Client: The target is a PqqD family protein from Thermococcus: MEESLLFSPFYKPKIKPLHIISYSDYALCYDYSTGRIFTVNKMGELVLKYSNGSLTIKEIANYVKKDIDEEIDIEIITKDILEFIKHLSKLGLLQNDKEACE

The starting nanobody, numbered sequentially along its chain, is: QVQLQESGGGLVQAGGSLRLSCAASGSVSSIDAMGWYRQAPGKQRELVAVIEGMLLNYADSVKGRFTISRDNAKNTVYLQMDSLRPEDTAVYYCNATDYSEDRKSYWGQGTQVTVSS

Modelled complex:
Amino acid sequence: MEESLLFSPFYKPKIKPLHIISYSDYALCYDYSTGRIFTVNKMGELVLKYSNGSLTIKEIANYVKKDIDEEIDIEIITKDILEFIKHLSKLGLLQNDKEACE
Amino acid sequence: QVQLQESGGGLVQAGGSLRLSCAASGSVSSIDAMGWYRQAPGKQRELVAVIEGMLLNYADSVKGRFTISRDNAKNTVYLQMDSLRPEDTAVYYCNATDYSEDRKSYWGQGTQVTVSS
Repeated sequence: MEESLLFSPFYKPKIKPLHIISYSDYALCYDYSTGRIFTVNKMGELVLKYSNGSLTIKEIANYVKKDIDEEIDIEIITKDILEFIKHLSKLGLLQNDKEACE
Repeated sequence: QVQLQESGGGLVQAGGSLRLSCAASGSVSSIDAMGWYRQAPGKQRELVAVIEGMLLNYADSVKGRFTISRDNAKNTVYLQMDSLRPEDTAVYYCNATDYSEDRKSYWGQGTQVTVSS
């Protein structure tokens, strides 16, 4: 396992400060530290908003499932969120991807 | 092993809208990204819009006018094209990419979009 911290059930992702502009089907995200702009779909926007350092990935998945109007298996949502968090880590957008597990 | 079936192209007046669809079949579980590229006569094929998980990537020339979306249940990607301009005239190609297989790419046959003034 190359990213063992991100697999911890106690890990609580916290994104860097982003400027987020919401549209009906997507959001634009401005990374203040690099000046880069990236775009996420509706689910990605929700995950970014919940990644505040106070919720585990499983807890984020529960909130996202409640917010979307679809009957999707919570295990699928959790896996998708974990993959997205890994992507954010590779982009340098997480504040706490190297902290010890609690 | 992935087949892509495109639909939705055609002729439209400037300012109009079209919706492209691309359904993927076959070994679709290995696909990491799907999207649309376009090629106008005498020009190189260029990225229009790509969706990878929750991340979206748009060419600057289409931001705010085009919207990519994906129906995971149908393995289908859509491109909603609004406020079309004559310079959007091109053959639009669906692409699916498998990053785990040394970046294997799969391409559709292309669908013509023509925007008249």

Consultant: Every structure and outcome here is computed by a prediction model, not measured in an assay.

Client: What does p.Gly53Val + p.Leu56Asn do in the nanobody's CDR2 loop?

Consultant: Predicted affinity is lower. The pair swaps a flexible glycine for a branched residue and a nonpolar leucine for an amide. Neither the starting nanobody nor this mutant is placed reliably on the target, so contacts cannot explain the loss. The starting sequence remains the template, the best design so far, on which each mutant is built.

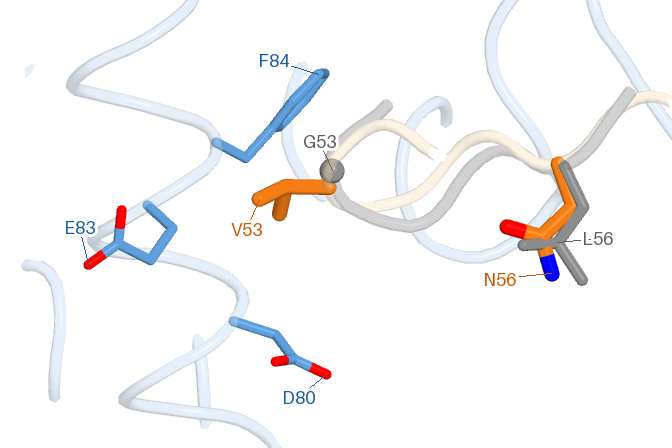
Mutations p.Gly53Val + p.Leu56Asn, with the old binder laid onto the new pose, showing old side chains in gray, new ones in orange and target Asp80, Glu83 and Phe84 in blue. Dashes in these pictures mark polar contacts in a single prediction; some don't hold up in repeat predictions, and the text doesn't count them.

Client: What about p.Glu52Met + p.Leu55Trp, in the same loop?

Consultant: This pair is predicted to impair binding. It removes a negative charge and adds a bulky aromatic group, but the binding mode stays uncertain, and the two effects cannot be separated.

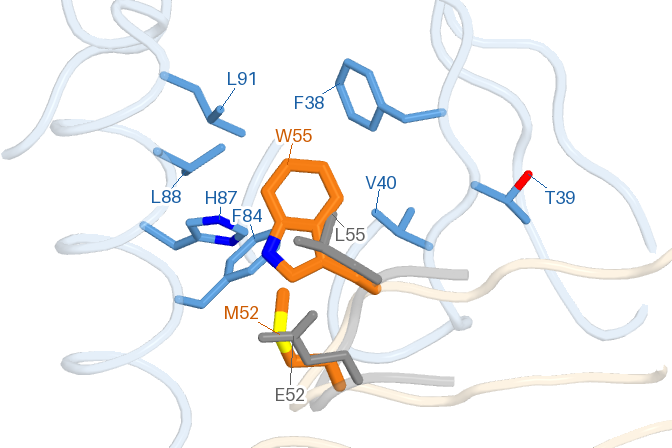
Mutations p.Glu52Met + p.Leu55Trp, with target residues including Phe38, Phe84 and His87.

Client: And p.Leu56Ile alone?

Consultant: It comes out behind in the prediction. Isoleucine matches leucine in size but branches closer to the backbone. Shape may therefore matter here, though there are no dependable contacts to check that against.

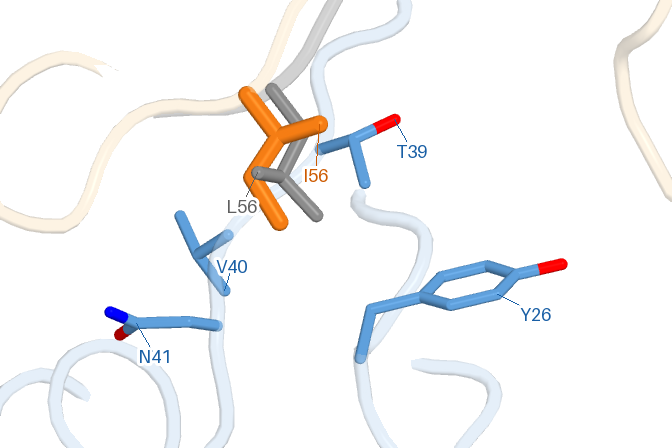
Mutation p.Leu56Ile, with target Tyr26, Thr39, Val40 and Asn41.

Client: How does p.Met54His + p.Leu55His fare?

Consultant: The modelled interaction gets weaker. Two neighbouring nonpolar CDR2 side chains become polar rings. Losing hydrophobic surface could be the cost, but the pose is unresolved and neither mutation can be singled out.

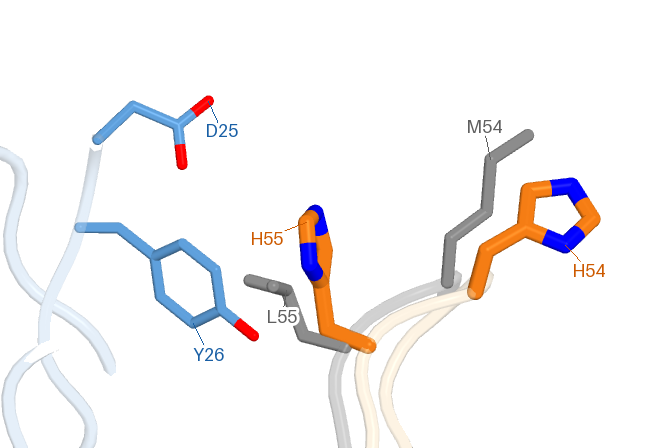
Mutations p.Met54His + p.Leu55His, with the old binder laid onto the new pose and target Asp25 and Tyr26 drawn.

Client: What happens with p.Tyr58Ser?

Consultant: It is predicted to destabilize the complex. A large ring at the end of CDR2 gives way to a small polar group. Without a trustworthy pose, I cannot point to a lost contact.

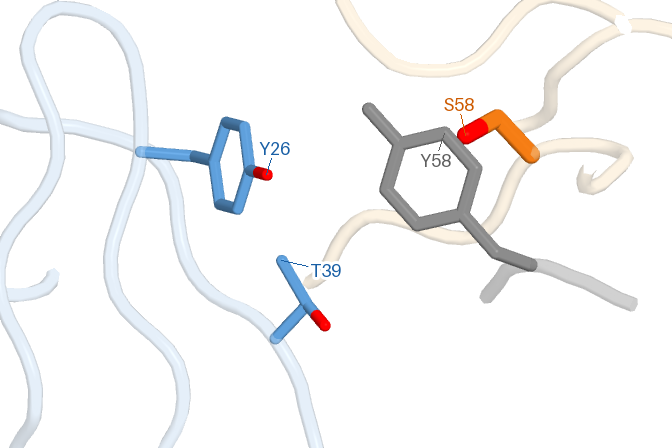
Mutation p.Tyr58Ser, with target Tyr26 and Thr39.

Client: And with p.Met54Arg?

Consultant: Predicted affinity drops. Arginine is long and flexible like methionine, but its charge is costly to bury. That is only a possible reason, since the nanobody's placement is still uncertain.

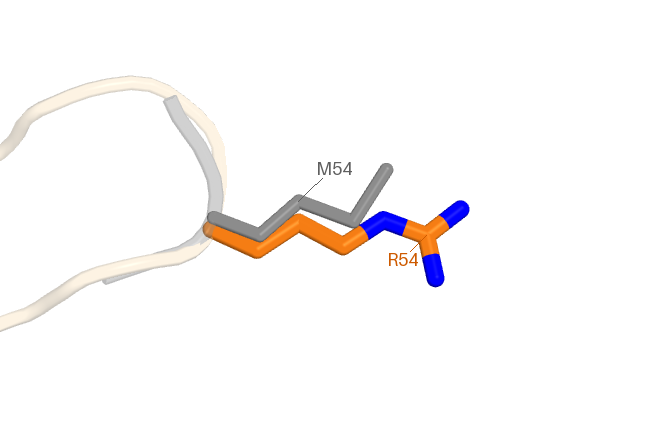
Mutation p.Met54Arg, with the old binder laid onto the new pose and no target residue near enough to draw.

Client: What does p.Leu55Phe + p.Leu56Gln give?

Consultant: The mutant falls behind the template in the prediction. Position 55 becomes aromatic while position 56 becomes polar. No clear binding mode emerges, and this pair alone cannot show what each mutation contributes.

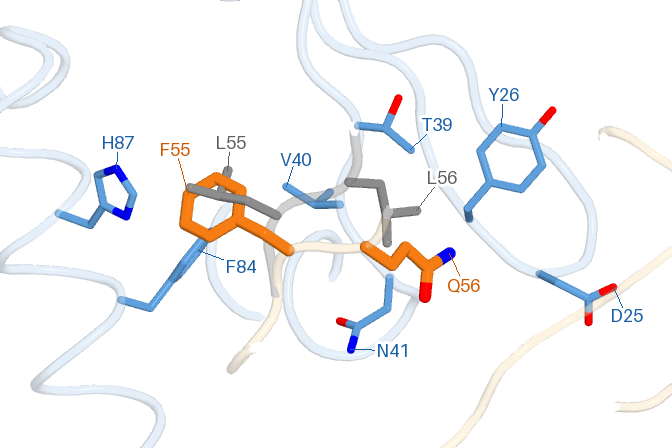
Mutations p.Leu55Phe + p.Leu56Gln, with target residues including Thr39, Val40, Phe84 and His87.

Client: How about p.Gly53Leu + p.Leu56Met?

Consultant: Together they are predicted to impair binding. Leucine adds bulk where there was no side chain, and methionine replaces a branched chain with an unbranched one. The structure is too uncertain to say which matters.

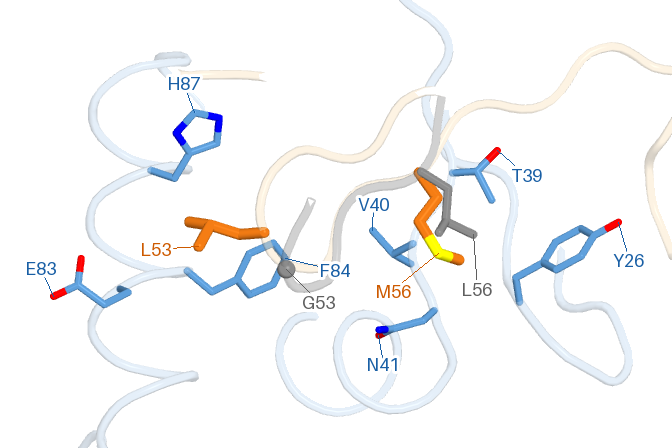
Mutations p.Gly53Leu + p.Leu56Met, with target residues including Thr39, Asn41, Glu83 and Phe84.

Client: What is the effect of p.Glu52Thr?

Consultant: Predicted affinity is about the same. Trading the acidic side chain for a short neutral one leaves the pose unsettled, and the starting sequence is still the template.

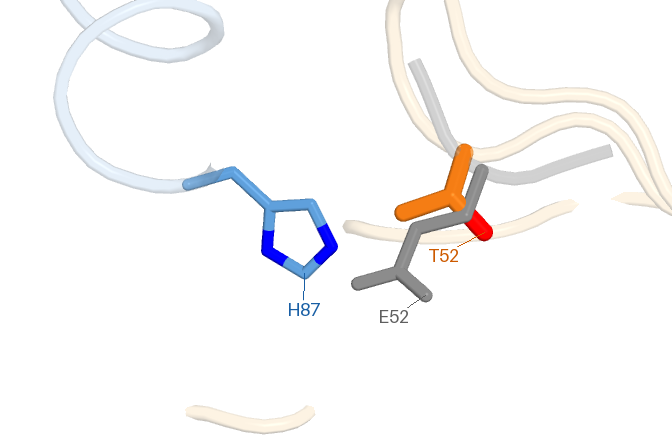
Mutation p.Glu52Thr, with target His87.

Client: And p.Leu55Phe on its own?

Consultant: The modelled interaction gets far stronger, and this mutant becomes the template. With Leu55 the nanobody has no reliable placement. Now Phe55 nestles against target Phe38 and Val40 on a strand, and against the helical residues Phe84, His87, Leu88 and Leu91. A flat, larger ring plausibly fills this mostly hydrophobic pocket better than leucine does.

The same phenylalanine comes out behind when paired with p.Leu56Gln, so that glutamine appears to cancel the benefit. Tryptophan may be too large and histidine too polar for the pocket, but each comes with a second mutation, which leaves that open.

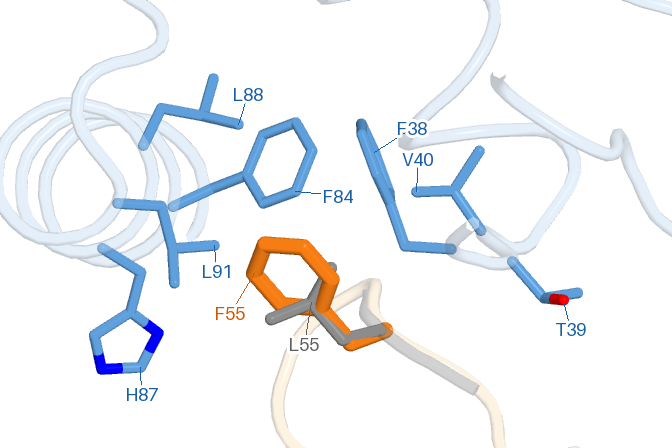
Mutation p.Leu55Phe, with target Phe38, Thr39, Val40, Phe84, His87, Leu88 and Leu91.

Client: On that template, what does p.Gly53Ser + p.Met54Phe do?

Consultant: It is predicted to stabilize the complex, and both mutations are carried forward. Gly53 only grazes target Asn41, whereas Ser53 also brushes Asp80, Glu83, Phe84 and His87. The binder's Phe54 keeps methionine's backbone-to-backbone hydrogen bond with target Asn41 and its packing against Asn41, Met43, Gly44, Asp80, Ile81 and Phe84, but loses Val47.

Nearby, binder Glu52 gains a hydrogen bond to target His87. The loop may be settling into a better fit, though this mutant alone cannot assign the credit.

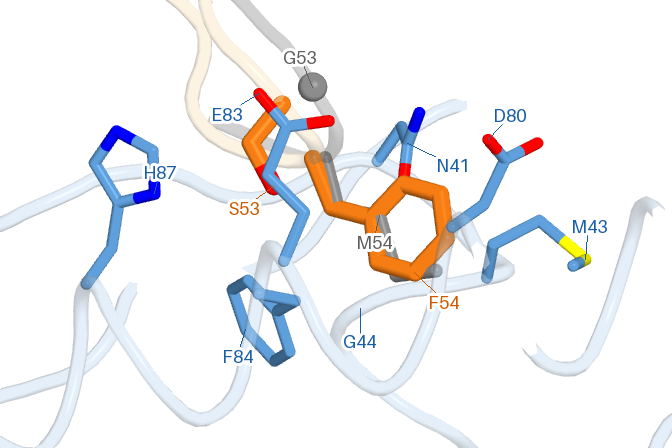
Mutations p.Gly53Ser + p.Met54Phe, with target residues including Asn41, Met43, Asp80, Phe84 and His87.

Client: What about p.Ser53Asp?

Consultant: Predicted affinity is lower, so Ser53 stays. In place of serine's light contacts, aspartate rests against target Phe84 and hydrogen-bonds to His87, while binder Glu52 loses its own bond to that histidine. One bond is thus traded for another, and the added negative charge may sit poorly near binder Glu52 and target Asp80 and Glu83.

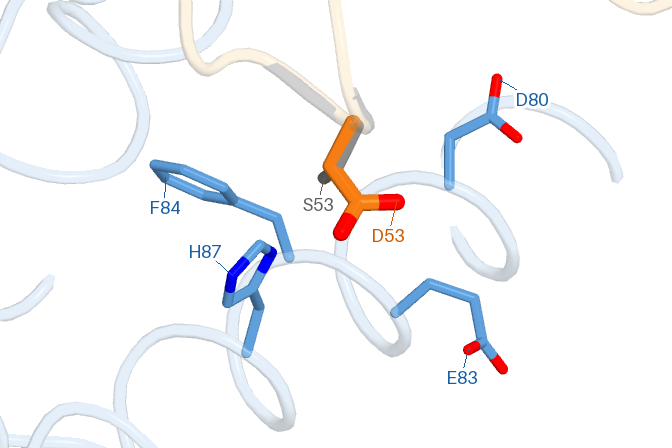
Mutation p.Ser53Asp, with target Asp80, Glu83, Phe84 and His87.

Client: How does p.Leu56Arg compare?

Consultant: It comes out far behind in the prediction. In the template, Leu56 lies against target Thr39, Val40 and Asn41, and its backbone hydrogen-bonds to that of Thr39. With arginine, the nanobody no longer has a dependable pose. A long, charged side chain probably disrupts this close fit along the target's strand.

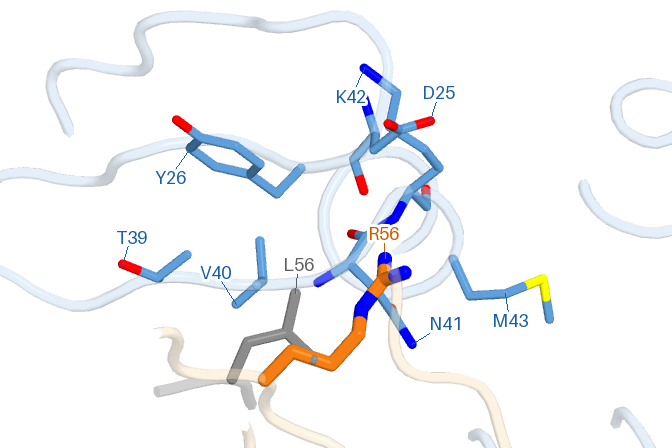
Mutation p.Leu56Arg, with the mutant laid onto the template's pose and target residues including Thr39, Val40, Asn41 and Lys42.

Client: And p.Tyr58Leu?

Consultant: This is predicted to improve binding, and Leu58 joins the template. The binder's tyrosine makes only glancing contact with target Tyr26, while leucine sits firmly against it. Since serine here lowers predicted affinity in the starting nanobody, the gain probably reflects a well-fitting nonpolar group more than simple removal of bulk.

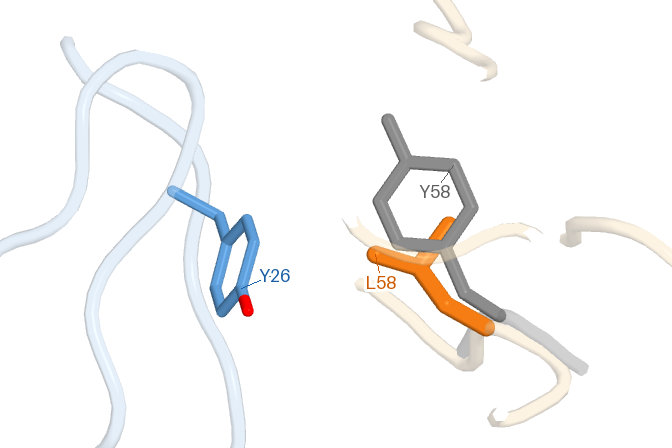
Mutation p.Tyr58Leu, with target Tyr26.

Client: What happens with the reversion p.Phe54Met?

Consultant: The modelled interaction is essentially unchanged, and the template keeps Phe54. Methionine retains the backbone bond to target Asn41 and most of the packing, giving up packing against Asn41 and regaining Val47. Either hydrophobic side chain seems to serve. This suggests that Ser53 supplies the earlier pair's gain, although the comparison now includes Leu58.

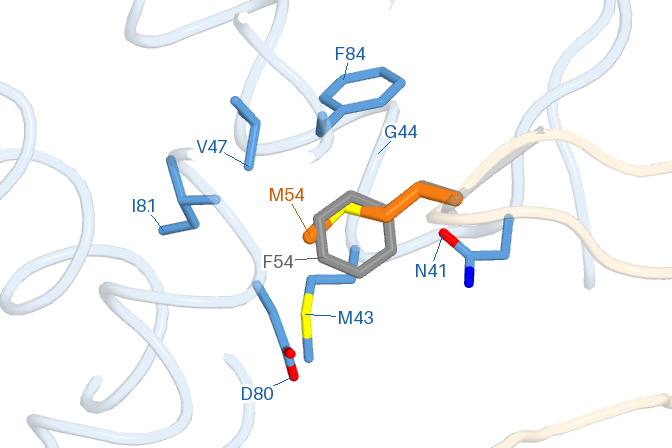
Mutation p.Phe54Met, with target Asn41, Met43, Gly44, Val47, Asp80, Ile81 and Phe84.

Client: What does p.Leu56Glu do?

Consultant: It is predicted to destabilize the complex severely, so Leu56 stays. Leucine's packing along target Thr39 to Asn41 and its backbone bond give way to an uncertain placement. Both charges fare badly here, which points to a need for leucine's nonpolar fit more than to repulsion of one particular charge.

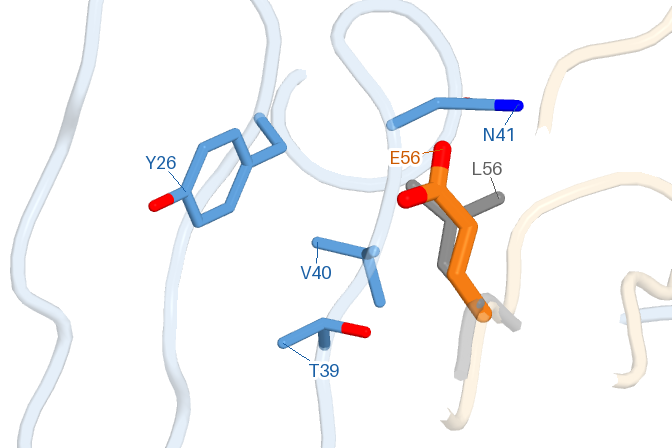
Mutation p.Leu56Glu, with target Tyr26, Thr39, Val40 and Asn41.

Client: Which design is best overall?

Consultant: The one carrying p.Gly53Ser + p.Met54Phe + p.Leu55Phe + p.Tyr58Leu. Its predicted affinity is far higher than the starting nanobody's, and its interface is modelled with confidence. Its sequence is: QVQLQESGGGLVQAGGSLRLSCAASGSVSSIDAMGWYRQAPGKQRELVAVIESFFLNLADSVKGRFTISRDNAKNTVYLQMDSLRPEDTAVYYCNATDYSEDRKSYWGQGTQVTVSS

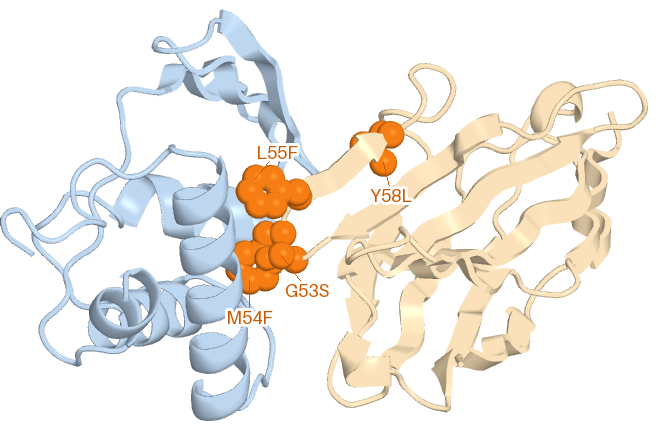
The whole final complex, with the target in pale blue, the binder in pale orange and the side chains that differ from the start as orange spheres.

Client: So what does this target want from a binder?

Consultant: The predictions favor a hydrophobic run at CDR2 positions 54 to 56. Phenylalanine at 55 gives the largest gain, fitting between the target's strand residues Phe38 and Val40 and its helix from Phe84 to Leu91. Position 54 takes phenylalanine or methionine against target Met43, Gly44, Ile81 and Phe84. Position 56 favors leucine, with even isoleucine falling behind in the starting nanobody. The backbones of binder residues 54 and 56 add hydrogen bonds to target Asn41 and Thr39, respectively.

Around that core, the predictions favor leucine at 58 against target Tyr26 and, less certainly, a small neutral serine at 53. Binder Glu52 hydrogen-bonds to target His87, while framework Thr67 and Asn72 bond to target Asp25 and Asp80, though no mutant isolates what those bonds are worth.

The predictions argue most strongly against either charge at 56. They also disfavor glutamine there, aspartate at 53 and, in the starting nanobody, arginine at 54 and serine at 58.